Side-chain edits in a nanobody against a KipI-family protein

A binder at this site faced a mixed chemical problem. It had to cover aromatic and methionine side chains, which favor nonpolar company, while accommodating nearby arginines, a glutamate and exposed backbone groups, which need water or polar partners. The target was a sensor histidine kinase inhibitor of the KipI family from Alphaproteobacteria, and the binder was a 125-residue nanobody.

Target sequence: MGAEAKPRYLPAGESALVVEFGQTIDPALHDRVLALDAAIAGARFEGVNETVPTYRSLMVHFDPGRWTMQALAEMLDRLETAHSPRAAPKRWRIPACYDPPFGEDLAEAAAILGVREDAIVAAHSGALFRVYMYGFAPGFMYLGGSFGGLPAELQISRRATPRPPAPPGSLLIAGGQALITGVAMPTGWYAIGRTPVKTFERRRERMFFADVGDEIVFEPIDAATFEIMSAAAEAGDLVAREDTLQDSNP

Starting nanobody: DVQLVESGGGSVQAGGSLRLSCAASGKASSLQIMGWFRQAPGKEREGVAAGDFMFDLLYYADSVKGRFTVSLDNAENTVYLQMNSLKPEDTALYYCAATPDFPHFPLYSVFYDYWGQGTQVTVSS

In silico complex, binder last:
Amino acid sequence: MGAEAKPRYLPAGESALVVEFGQTIDPALHDRVLALDAAIAGARFEGVNETVPTYRSLMVHFDPGRWTMQALAEMLDRLETAHSPRAAPKRWRIPACYDPPFGEDLAEAAAILGVREDAIVAAHSGALFRVYMYGFAPGFMYLGGSFGGLPAELQISRRATPRPPAPPGSLLIAGGQALITGVAMPTGWYAIGRTPVKTFERRRERMFFADVGDEIVFEPIDAATFEIMSAAAEAGDLVAREDTLQDSNP
Amino acid sequence: DVQLVESGGGSVQAGGSLRLSCAASGKASSLQIMGWFRQAPGKEREGVAAGDFMFDLLYYADSVKGRFTVSLDNAENTVYLQMNSLKPEDTALYYCAATPDFPHFPLYSVFYDYWGQGTQVTVSS
């Protein structure tokens, strides 16, 4: 089904309901995901156990002893989200090194896209990203444009053959998406840089420093600065900086 | 758009093997996950196996682990299902499905945008 104003309510197993807002990666659809998630959190329904956002849907886990799927769907459909304020998203400035020995796939990506390497770097460091979701692989932070799709210089199709494992903190692009890795894993994405930031760290008060819906801006750093910041991050420090969020954001 | 074409279905005796394939065309290079679902007569559609083009991850339903192998050909945007040690309860219409973004639960049909027409697998006792 194509995207419509009305969401779809889709059973998932016996104890989860998926509320699907559309079939594309679109900040407007994701805004609806976040608004529903905030409304559910505020309502504190007994028997609603957790929610899991994606780019375009919200999965709602529930106690089947307290809810039927039909009753939950009807309740969620009535839930007022248009006037439910959610906390303003934070904006994080994340150090990113695009210089050797990092950015291992930058030359390859530039050749495929027919652009200069510095154009990819400028597009990535100049973009305002949003955290759309976390993957089941620990610390994988899925990003997209905060107000629209990514620039053409970041629009690269996935690899025909997965590359050898990209290290943790790799800055990946493919398929109109961007990602920060949390663990080393073979990938069909292109590694254009590296961050010393750990997206997940058990020793921090907030293990995931950014919430789904928060914004990300990458700040280029050189390799010497990367090594200093990487040592701090390995000691447990957060090397991303929180910024002042602008109220004019959609 | 994306079109999915399954092939390789047929009839086999219990203990036998079949290999299904599904090729994606159109905007197929945008796909992240392709998977196999099945629906036996009188039963709900269920996830069988899926593969992730982006992260080389494979997923299996408990009922098929050790007997079925899913594999991907990234260059051809194709998913395969090697089905060994087939049982009569594996008899079903097998559907290929695909999605361009990462699903939280790759064996749940709700997360798939594109579907093939299905290919019949019949396992006789």
């Amino acid at each position: 089904m194509g995207a419509e104003a009305k969401p779809r309510y889709l059973p998932a197993g016996e104890s989860a309901l998926v509320v699907e807002f559309g079939q594309t990666i679109d900040p407007a659809l994701h805004d609806r995901v976040l608004a529903l998630d905030a409304a559910i959190a505020g309502a504190r329904f007994e028997g609603v156990n957790e929610t899991v956002p994606t780019y375009r849907s919200l999965m709602v886990h529930f106690d089947p002893g307290r809810w039927t799927m039909q009753a939950l769907a009807e309740m969620l459909d009535r839930l007022e989200t248009a006037h439910s304020p959610r906390a303003a998203p934070k904006r994080w400035r994340i150090p990113a090194c695009y210089d050797p020995p990092f950015g291992e796939d930058l030359a390859e990506a530039a050749a495929i896209l027919g652009v200069r390497e510095d154009a990819i770097v400028a597009a990535h460091s100049g973009a305002l990203f949003r955290v759309y979701m976390y993957g089941f692989a620990p610390g994988f932070m899925y990003l997209g444009g905060s107000f629209g799709g990514l620039p053409a210089e970041l629009q690269i199709s996935r690899r025909a053959t997965p590359r050898p494992p990209a290290p943790p903190g790799s800055l990946l692009i493919a398929g109109g998406q961007a990602l920060i890795t949390g663990v080393a894993m073979p990938t069909g994405w292109y590694a254009i840089g590296r961050t010393p930031v750990k997206t997940f760290e058990r020793r921090r008060e907030r293990m995931f420093f950014a919430d789904v819906g928060d914004e990300i801006v990458f700040e280029p750093i050189d390799a010497a600065t990367f090594e200093i910041m990487s040592a701090a991050a390995e000691a447990g420090d957060l090397v991303a900086r929180e910024d002042t969020l602008q109220d004019s954001n959609p | 758009d994306v079109q999915l074409v399954e092939s390789g279905g047929g009839s086999v005796q219990a203990g036998g093997s079949l290999r299904l394939s599904c090729a994606a065309s159109g905007k197929a290079s945008s796909l992240q996950i392709m998977g196999w679902f099945r629906q036996a007569p009188g039963k709900e559609r269920e996830g069988v196996a899926a593969g992730d083009f982006m992260f080389d991850l494979l997923y299996y339903a408990d009922s098929v682990k050790g007997r079925f192998t899913v594999s991907l050909d990234n260059a051809e945007n194709t998913v395969y299902l090697q089905m060994n040690s087939l049982k009569p309860e594996d008899t079903a219409l097998y559907y290929c499905a695909a999605t361009p973004d990462f699903p939280h639960f790759p064996l749940y049909s709700v997360f798939y945008d594109y579907w093939g027409q299905g290919t019949q697998v019949t396992v006789s006792s």

All structures and all shifts in binding described here were computed, and none was checked by experiment. Residues are numbered sequentially along each chain, without an antibody numbering scheme.

In the starting model, the nanobody's CDR1 backbone hydrogen-bonded to target Arg158. CDR2 lay against a patch including target Phe140, Met185 and Trp189, while CDR3 covered target Val18, Met59 and Phe136 and formed salt bridges to target Arg56. Each step edited the best design so far, called the incumbent, and was judged against it.

Step 1. Y59W/V110L/D113E was expected to be a much weaker binder, and the starting design remained the incumbent. Originally, binder Tyr59 in CDR2 had rested on target Phe136. In CDR3, Val110 had touched target Leu10 and Val18, and Asp113 had paired with target Arg56. Every replacement was larger, so crowding was possible, but the variant had no reliable modelled pose in which to check.

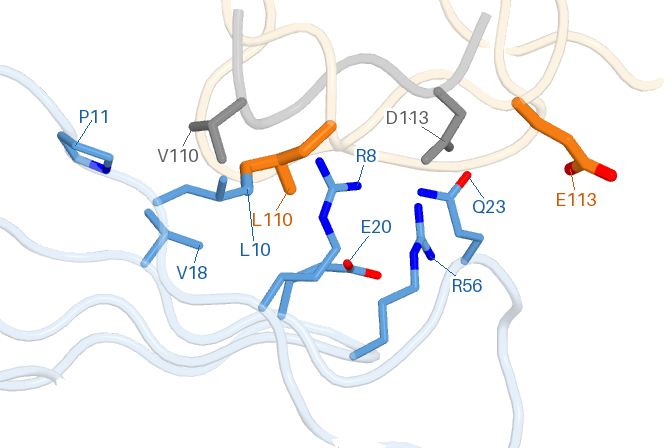
V110L and D113E near target Leu10, Val18, Glu20 and Arg56, with old side chains gray, new ones orange and target residues blue. Only one of the repeated predictions is pictured each time, with dashes for its possible hydrogen bonds; some don't hold up in repeat predictions, and the text doesn't count them.

Step 2. F53L/F55Y was far less likely to bind, by the model, and was discarded. In CDR2, Phe53 had lain against target Arg158, and Phe55 among target Phe140, Leu179, Met185, Thr187 and Trp189. A tyrosine hydroxyl could be costly in such largely nonpolar surroundings, although the complex was too uncertain to assign blame to either edit.

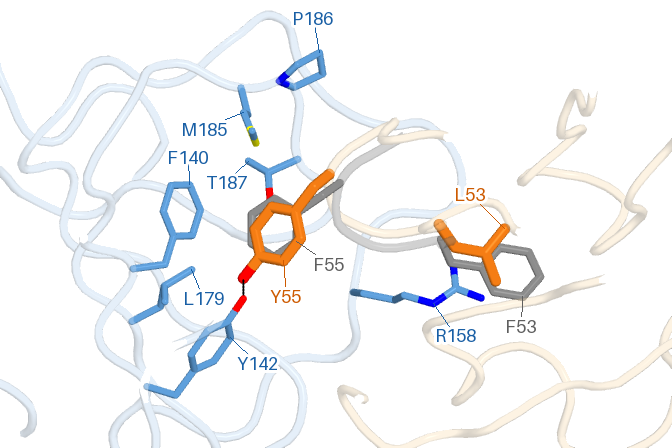
F53L and F55Y with target Phe140, Arg158, Leu179 and Met185.

Step 3. D113S gave what was expected to be a weaker binder and was dropped. The binder's aspartate had formed a salt bridge with target Arg56 and a hydrogen bond with target Gln23, despite lying near the like charge of target Glu20. Serine kept only a hydrogen bond to Arg56, and binder Thr99 lost its bond to that arginine. Relieving the repulsion apparently did not repay these losses.

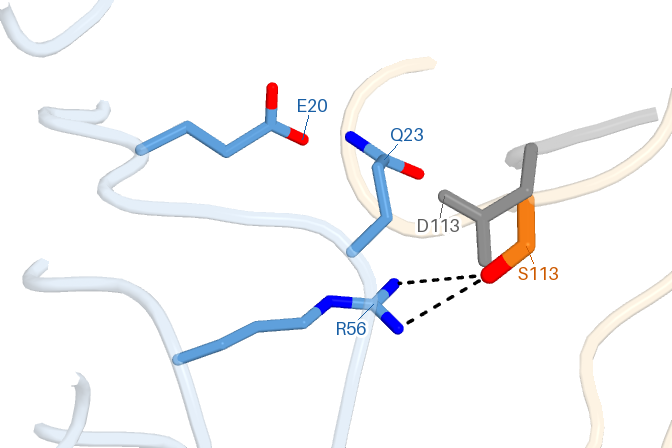
D113S beside target Glu20, Gln23 and Arg56.

Step 4. With M54H/D113E, the model made binding less likely, so the incumbent stood. Binder Met54 in CDR2 had nestled against target Arg158, Ala174 and Trp189. Histidine brought a more polar side chain there, while glutamate lengthened the reach of the charge at 113. No dependable pose emerged, leaving the cause unresolved.

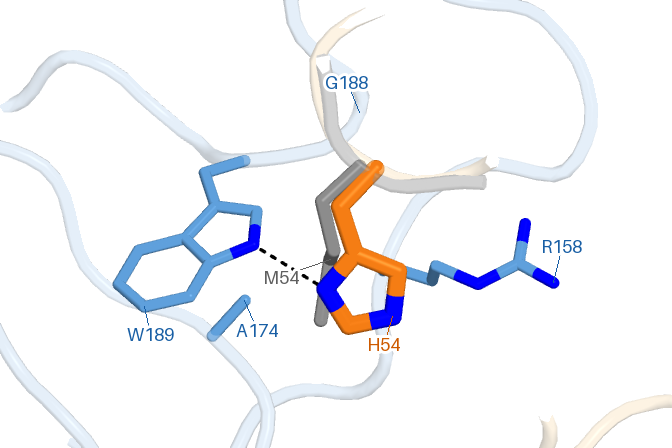
M54H among target Arg158, Ala174, Gly188 and Trp189.

Step 5. Q32R, in CDR1, was expected to bind more weakly and was not kept. The glutamine had only grazed target Tyr142 and Gln177, whereas arginine lay against Tyr142 and hydrogen-bonded to it. However, binder Phe102 lost contact with target Phe136, and binder Asp113 with target Gln23. The local gain seemed to come at the expense of CDR3.

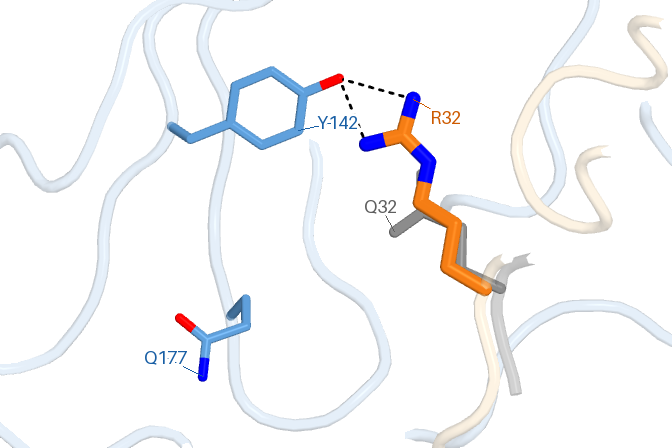
Q32R next to target Tyr142 and Gln177.

Step 6. M54F/D101I was expected to be a stronger binder and became the incumbent. Binder Phe54 retained methionine's contacts with target Arg158, Ala174 and Trp189, and its backbone bonded to those of target Thr187 and Gly188. In CDR3, Ile101 gave up aspartate's salt bridge to target Arg56 and instead packed against that residue and target Ile25 and Tyr55. An aromatic ring can suit arginine and tryptophan neighbors, and nonpolar packing can outweigh an ion pair, but either edit could have supplied the gain.

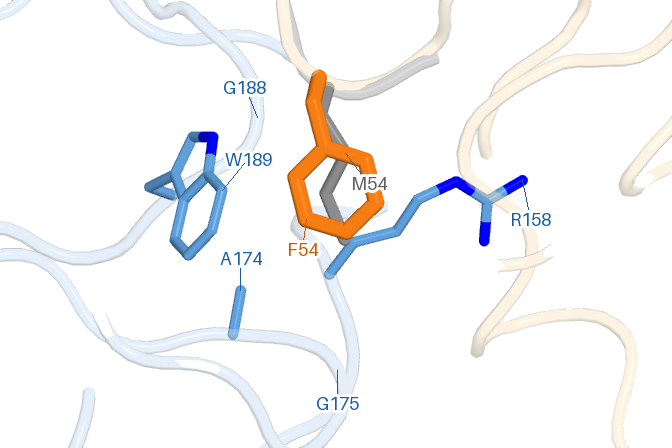
M54F with target Arg158, Ala174, Gly175, Gly188 and Trp189.

Step 7. S30P/F54V/L57I left the nanobody much less likely to bind, by the model, and was rejected. Pro30 gave CDR1 new contacts with target Ser157 and Arg158, where serine had made no steady ones. In CDR2, Val54 still touched target Trp189 but no longer reached Arg158 or Ala174, and Ile57 kept target Met185 while losing Phe136. Thinner CDR2 packing was a plausible cause, though proline might also have strained its loop.

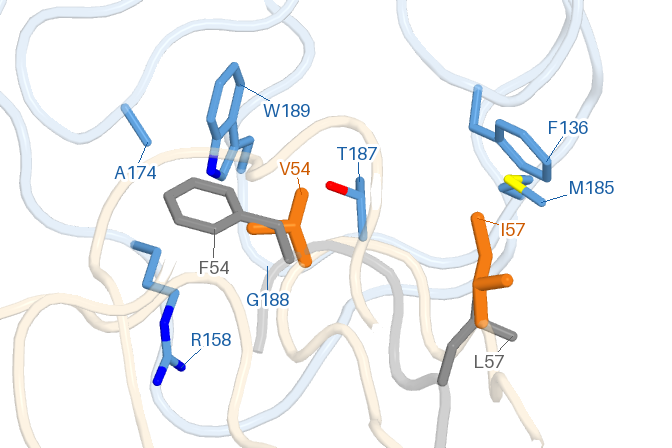
F54V and L57I near target Phe136, Arg158, Ala174, Met185 and Trp189.

Step 8. Q32E was expected to be a far weaker binder and was set aside. Like the glutamine, the binder's glutamate hardly met target Tyr142 and Gln177. Contacts elsewhere shifted in both directions and did not explain so large a drop. Since arginine had also fared badly, this position may have tolerated charge of either sign poorly.

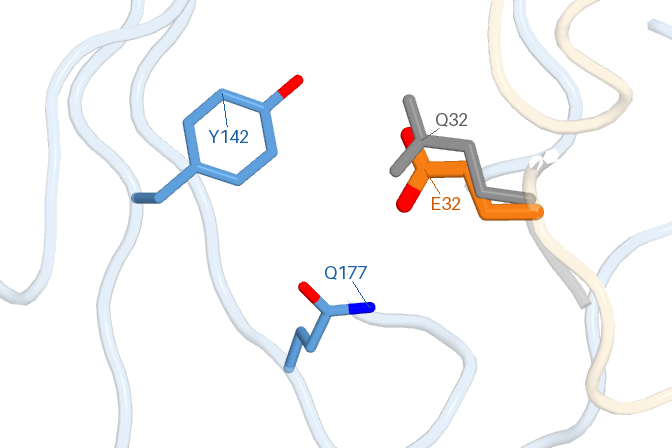
Q32E beside target Tyr142 and Gln177.

Step 9. After D113N, binding was less likely by the model, and the aspartate was retained. The binder's asparagine preserved the hydrogen bond to target Gln23 but lost both the salt bridge to target Arg56 and the repulsion from target Glu20. Because asparagine closely matches aspartate in shape, this reinforced the inference from serine that the charge was useful on balance.

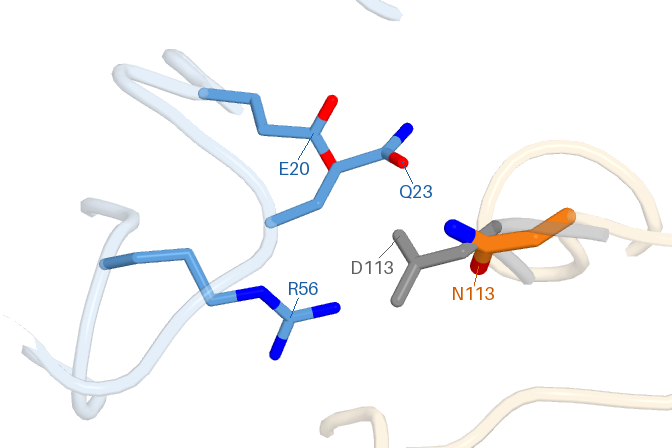
D113N with target Glu20, Gln23 and Arg56.

Step 10. S29F/F54M/Y108E produced an expected weaker binder, and the incumbent was unchanged. In CDR1, Phe29 touched target Ala160 but lacked serine's hydrogen bonds with target Ser157 and Arg158. Binder Met54 lost the ring's contact with target Ala174. In CDR3, Glu108 kept tyrosine's contact with target Ala12 but not Gly13. The result fitted a preference for phenylalanine at 54 without isolating it.

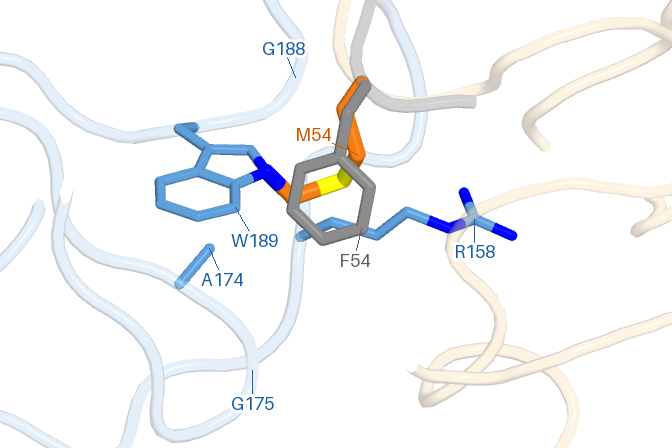
F54M among target Arg158, Ala174, Gly175 and Trp189.

Step 11. F102P/H104K/F111Y, all in CDR3, was more likely to bind, by the model, and became the incumbent. Binder Pro102 kept target Met133 and Tyr142, exchanging Gly135 and Phe136 for Tyr55 and Gln177. Lys104 preserved histidine's contact with target Val52 and its hydrogen bond to the Tyr134 backbone, adding a bond to the Gly135 backbone. Tyr111 kept target Met59, traded Val18 for Thr54, and bonded through its own backbone to Arg56. Proline may have stiffened the loop, and lysine suits exposed carbonyls, but the contributions could not be separated.

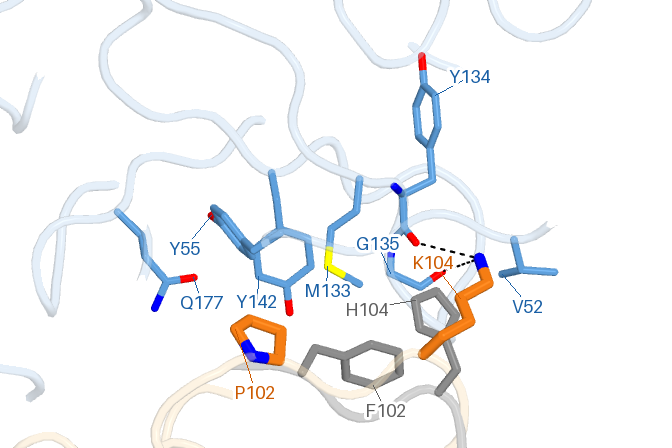
F102P and H104K near target Val52, Tyr55, Met133, Tyr134, Gly135 and Tyr142.

Step 12. F53D was expected to be a weaker binder and went no further. Although an acid might seem a natural partner for target Arg158, the binder's aspartate made no lasting contact where phenylalanine had packed against it. The backbone bonds from binder Ala28 and Ser29 to Arg158 also vanished. Nonpolar bulk at 53 apparently served this arginine better than a short, opposite charge.

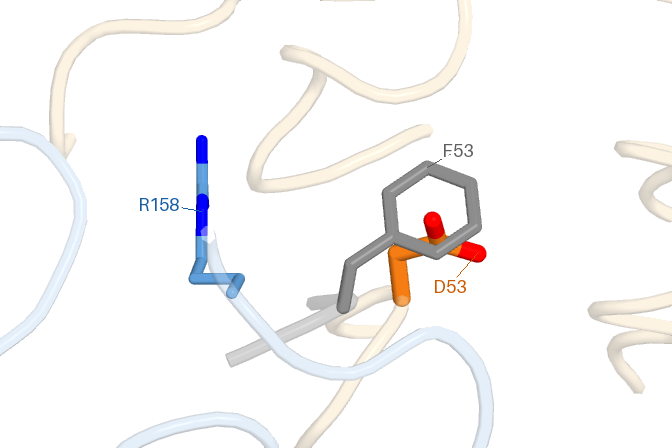
F53D beside target Arg158.

Step 13. F53I/F105W was about as likely to bind as the incumbent, by the model, and did not replace it. Binder Ile53 still lay against target Arg158, and Trp105 in CDR3 covered target Met59 and Phe136 as phenylalanine had. CDR1 lost backbone bonds to Arg158, while binder Phe55 gained contacts with target Leu172 and Thr187. These changes may have offset one another.

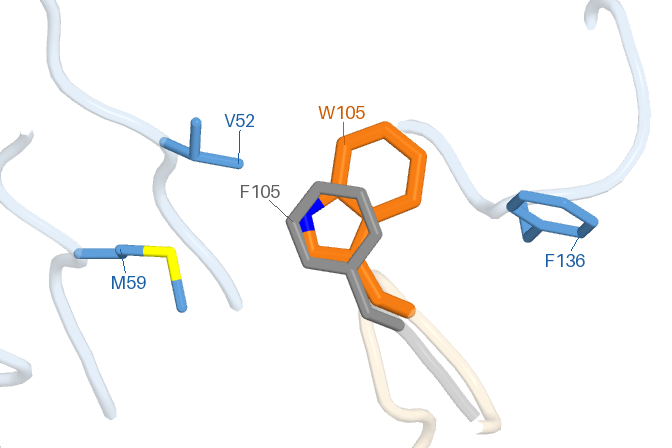
F105W with target Val52, Met59 and Phe136.

Step 14. F55L was expected to be a stronger binder and took over as the incumbent. Of phenylalanine's target partners, leucine kept Phe140 and Met185 but relinquished Tyr142, Leu179, Pro186 and Trp189. The neighboring binder Asp56 now reached target Pro162 and Pro186. A smaller nonpolar side chain may have let CDR2 settle more comfortably, a reading also consistent with the poor showing of the tyrosine variant. Touching more target residues had not meant a better predicted fit.

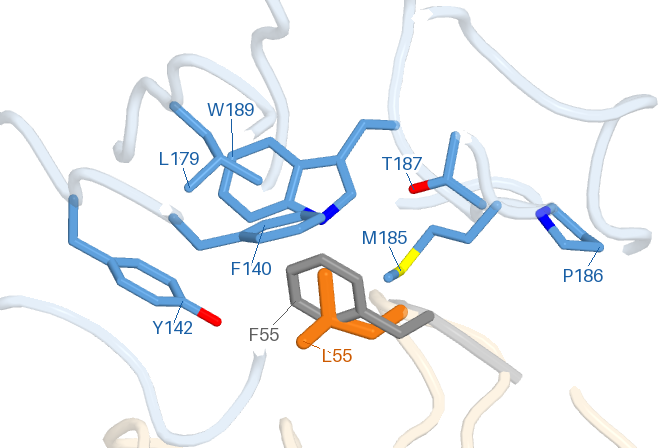
F55L among target Phe140, Tyr142, Leu179, Met185, Pro186 and Trp189.

Step 15. S29T/L57F/Y108L was expected to bind about equally well, so the incumbent stayed. Binder Thr29 maintained the backbone bond to target Arg158. Phe57 added target Ala137 to leucine's contact with Met185, whereas Leu108 only brushed target Met59, on which tyrosine had rested. These positions seemed to allow some variation, unless a gain had masked a loss.

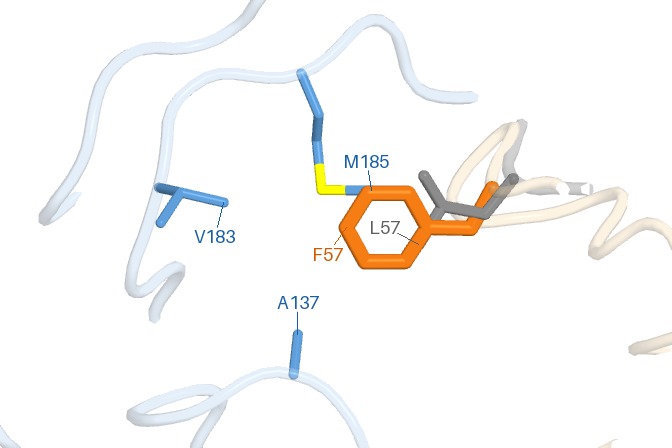
L57F near target Ala137, Val183 and Met185.

Step 16. For I101M/Y111V, the model made binding far less likely, and both edits were discarded. Binder Met101 still touched target Tyr55 and Arg56, exchanging Gln23 and Thr24 for Ile25. Val111 lost tyrosine's packing on target Thr54 and Met59 and its backbone bond to Arg56. Binder Phe105 and Pro106 also left target Phe136. Removing the ring at 111 looked the likelier cause, though it was not tested alone.

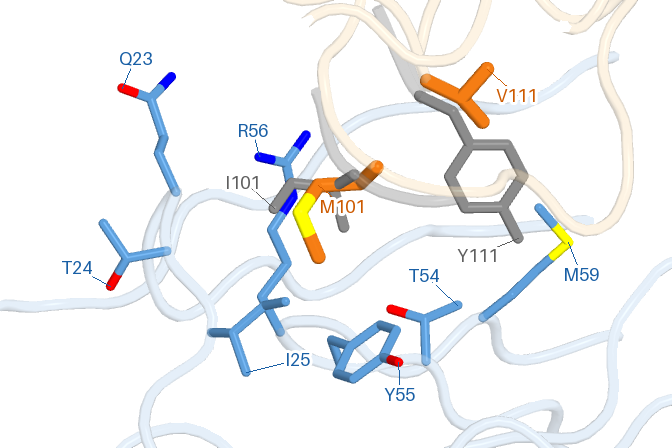
I101M and Y111V with target Thr54, Tyr55, Arg56 and Met59.

Step 17. I101N/F105R was expected to be a much weaker binder and was not adopted. Binder Asn101 touched only target Arg56, losing isoleucine's contacts with Gln23, Thr24 and Tyr55. Arg105 abandoned target Met59 and Phe136 and scarcely reached His61. Both edits put polar groups where nonpolar side chains had packed, which probably loosened the hold of CDR3.

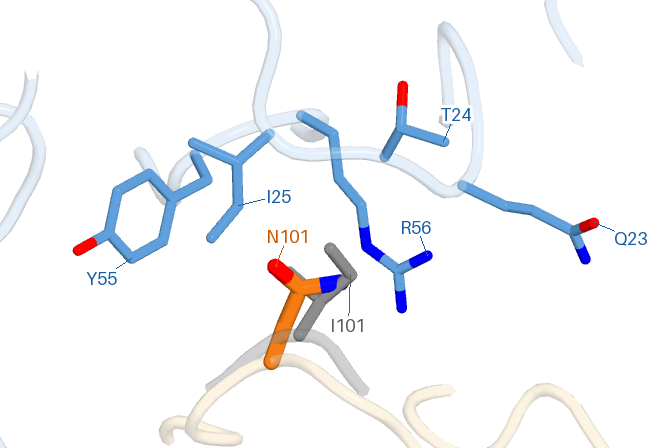
I101N beside target Gln23, Thr24, Ile25, Tyr55 and Arg56.

The best design overall was the incumbent from step 14, carrying M54F/F55L/D101I/F102P/H104K/F111Y. It was expected to be a far stronger binder than the starting nanobody, and its interface was predicted with confidence.

Final nanobody: DVQLVESGGGSVQAGGSLRLSCAASGKASSLQIMGWFRQAPGKEREGVAAGDFFLDLLYYADSVKGRFTVSLDNAENTVYLQMNSLKPEDTALYYCAATPIPPKFPLYSVYYDYWGQGTQVTVSS

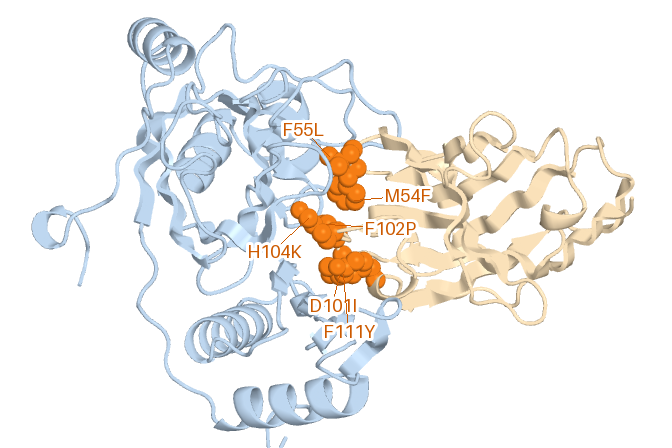
The whole final complex, with the target pale blue, the binder pale orange and side chains that differ from the start as orange spheres.

Around target Arg158 and Trp189, the predictions favored nonpolar packing from CDR2, supported by hydrogen bonds from the CDR1 backbone. The preferred arrangement had a bulky nonpolar residue at binder position 53, phenylalanine at 54, and leucine at 55 against target Phe140 and Met185.

In CDR3, they favored isoleucine at 101 against target Tyr55 and Arg56, aromatic rings at 105 and 111 over target Met59, and aspartate at 113 to pair with Arg56. Proline at 102 and lysine at 104, the latter bonding to the target backbone, belonged to the favored set. Among the retained edits, only leucine at 55 was supported by a step of its own.

The clearest things to avoid, by the predictions, were a charge at binder position 32, an aspartate at 53 and loss of the charge at 113. Evidence from combined edits also argued against valine at 54 or 111 and against polar side chains at 101 or 105.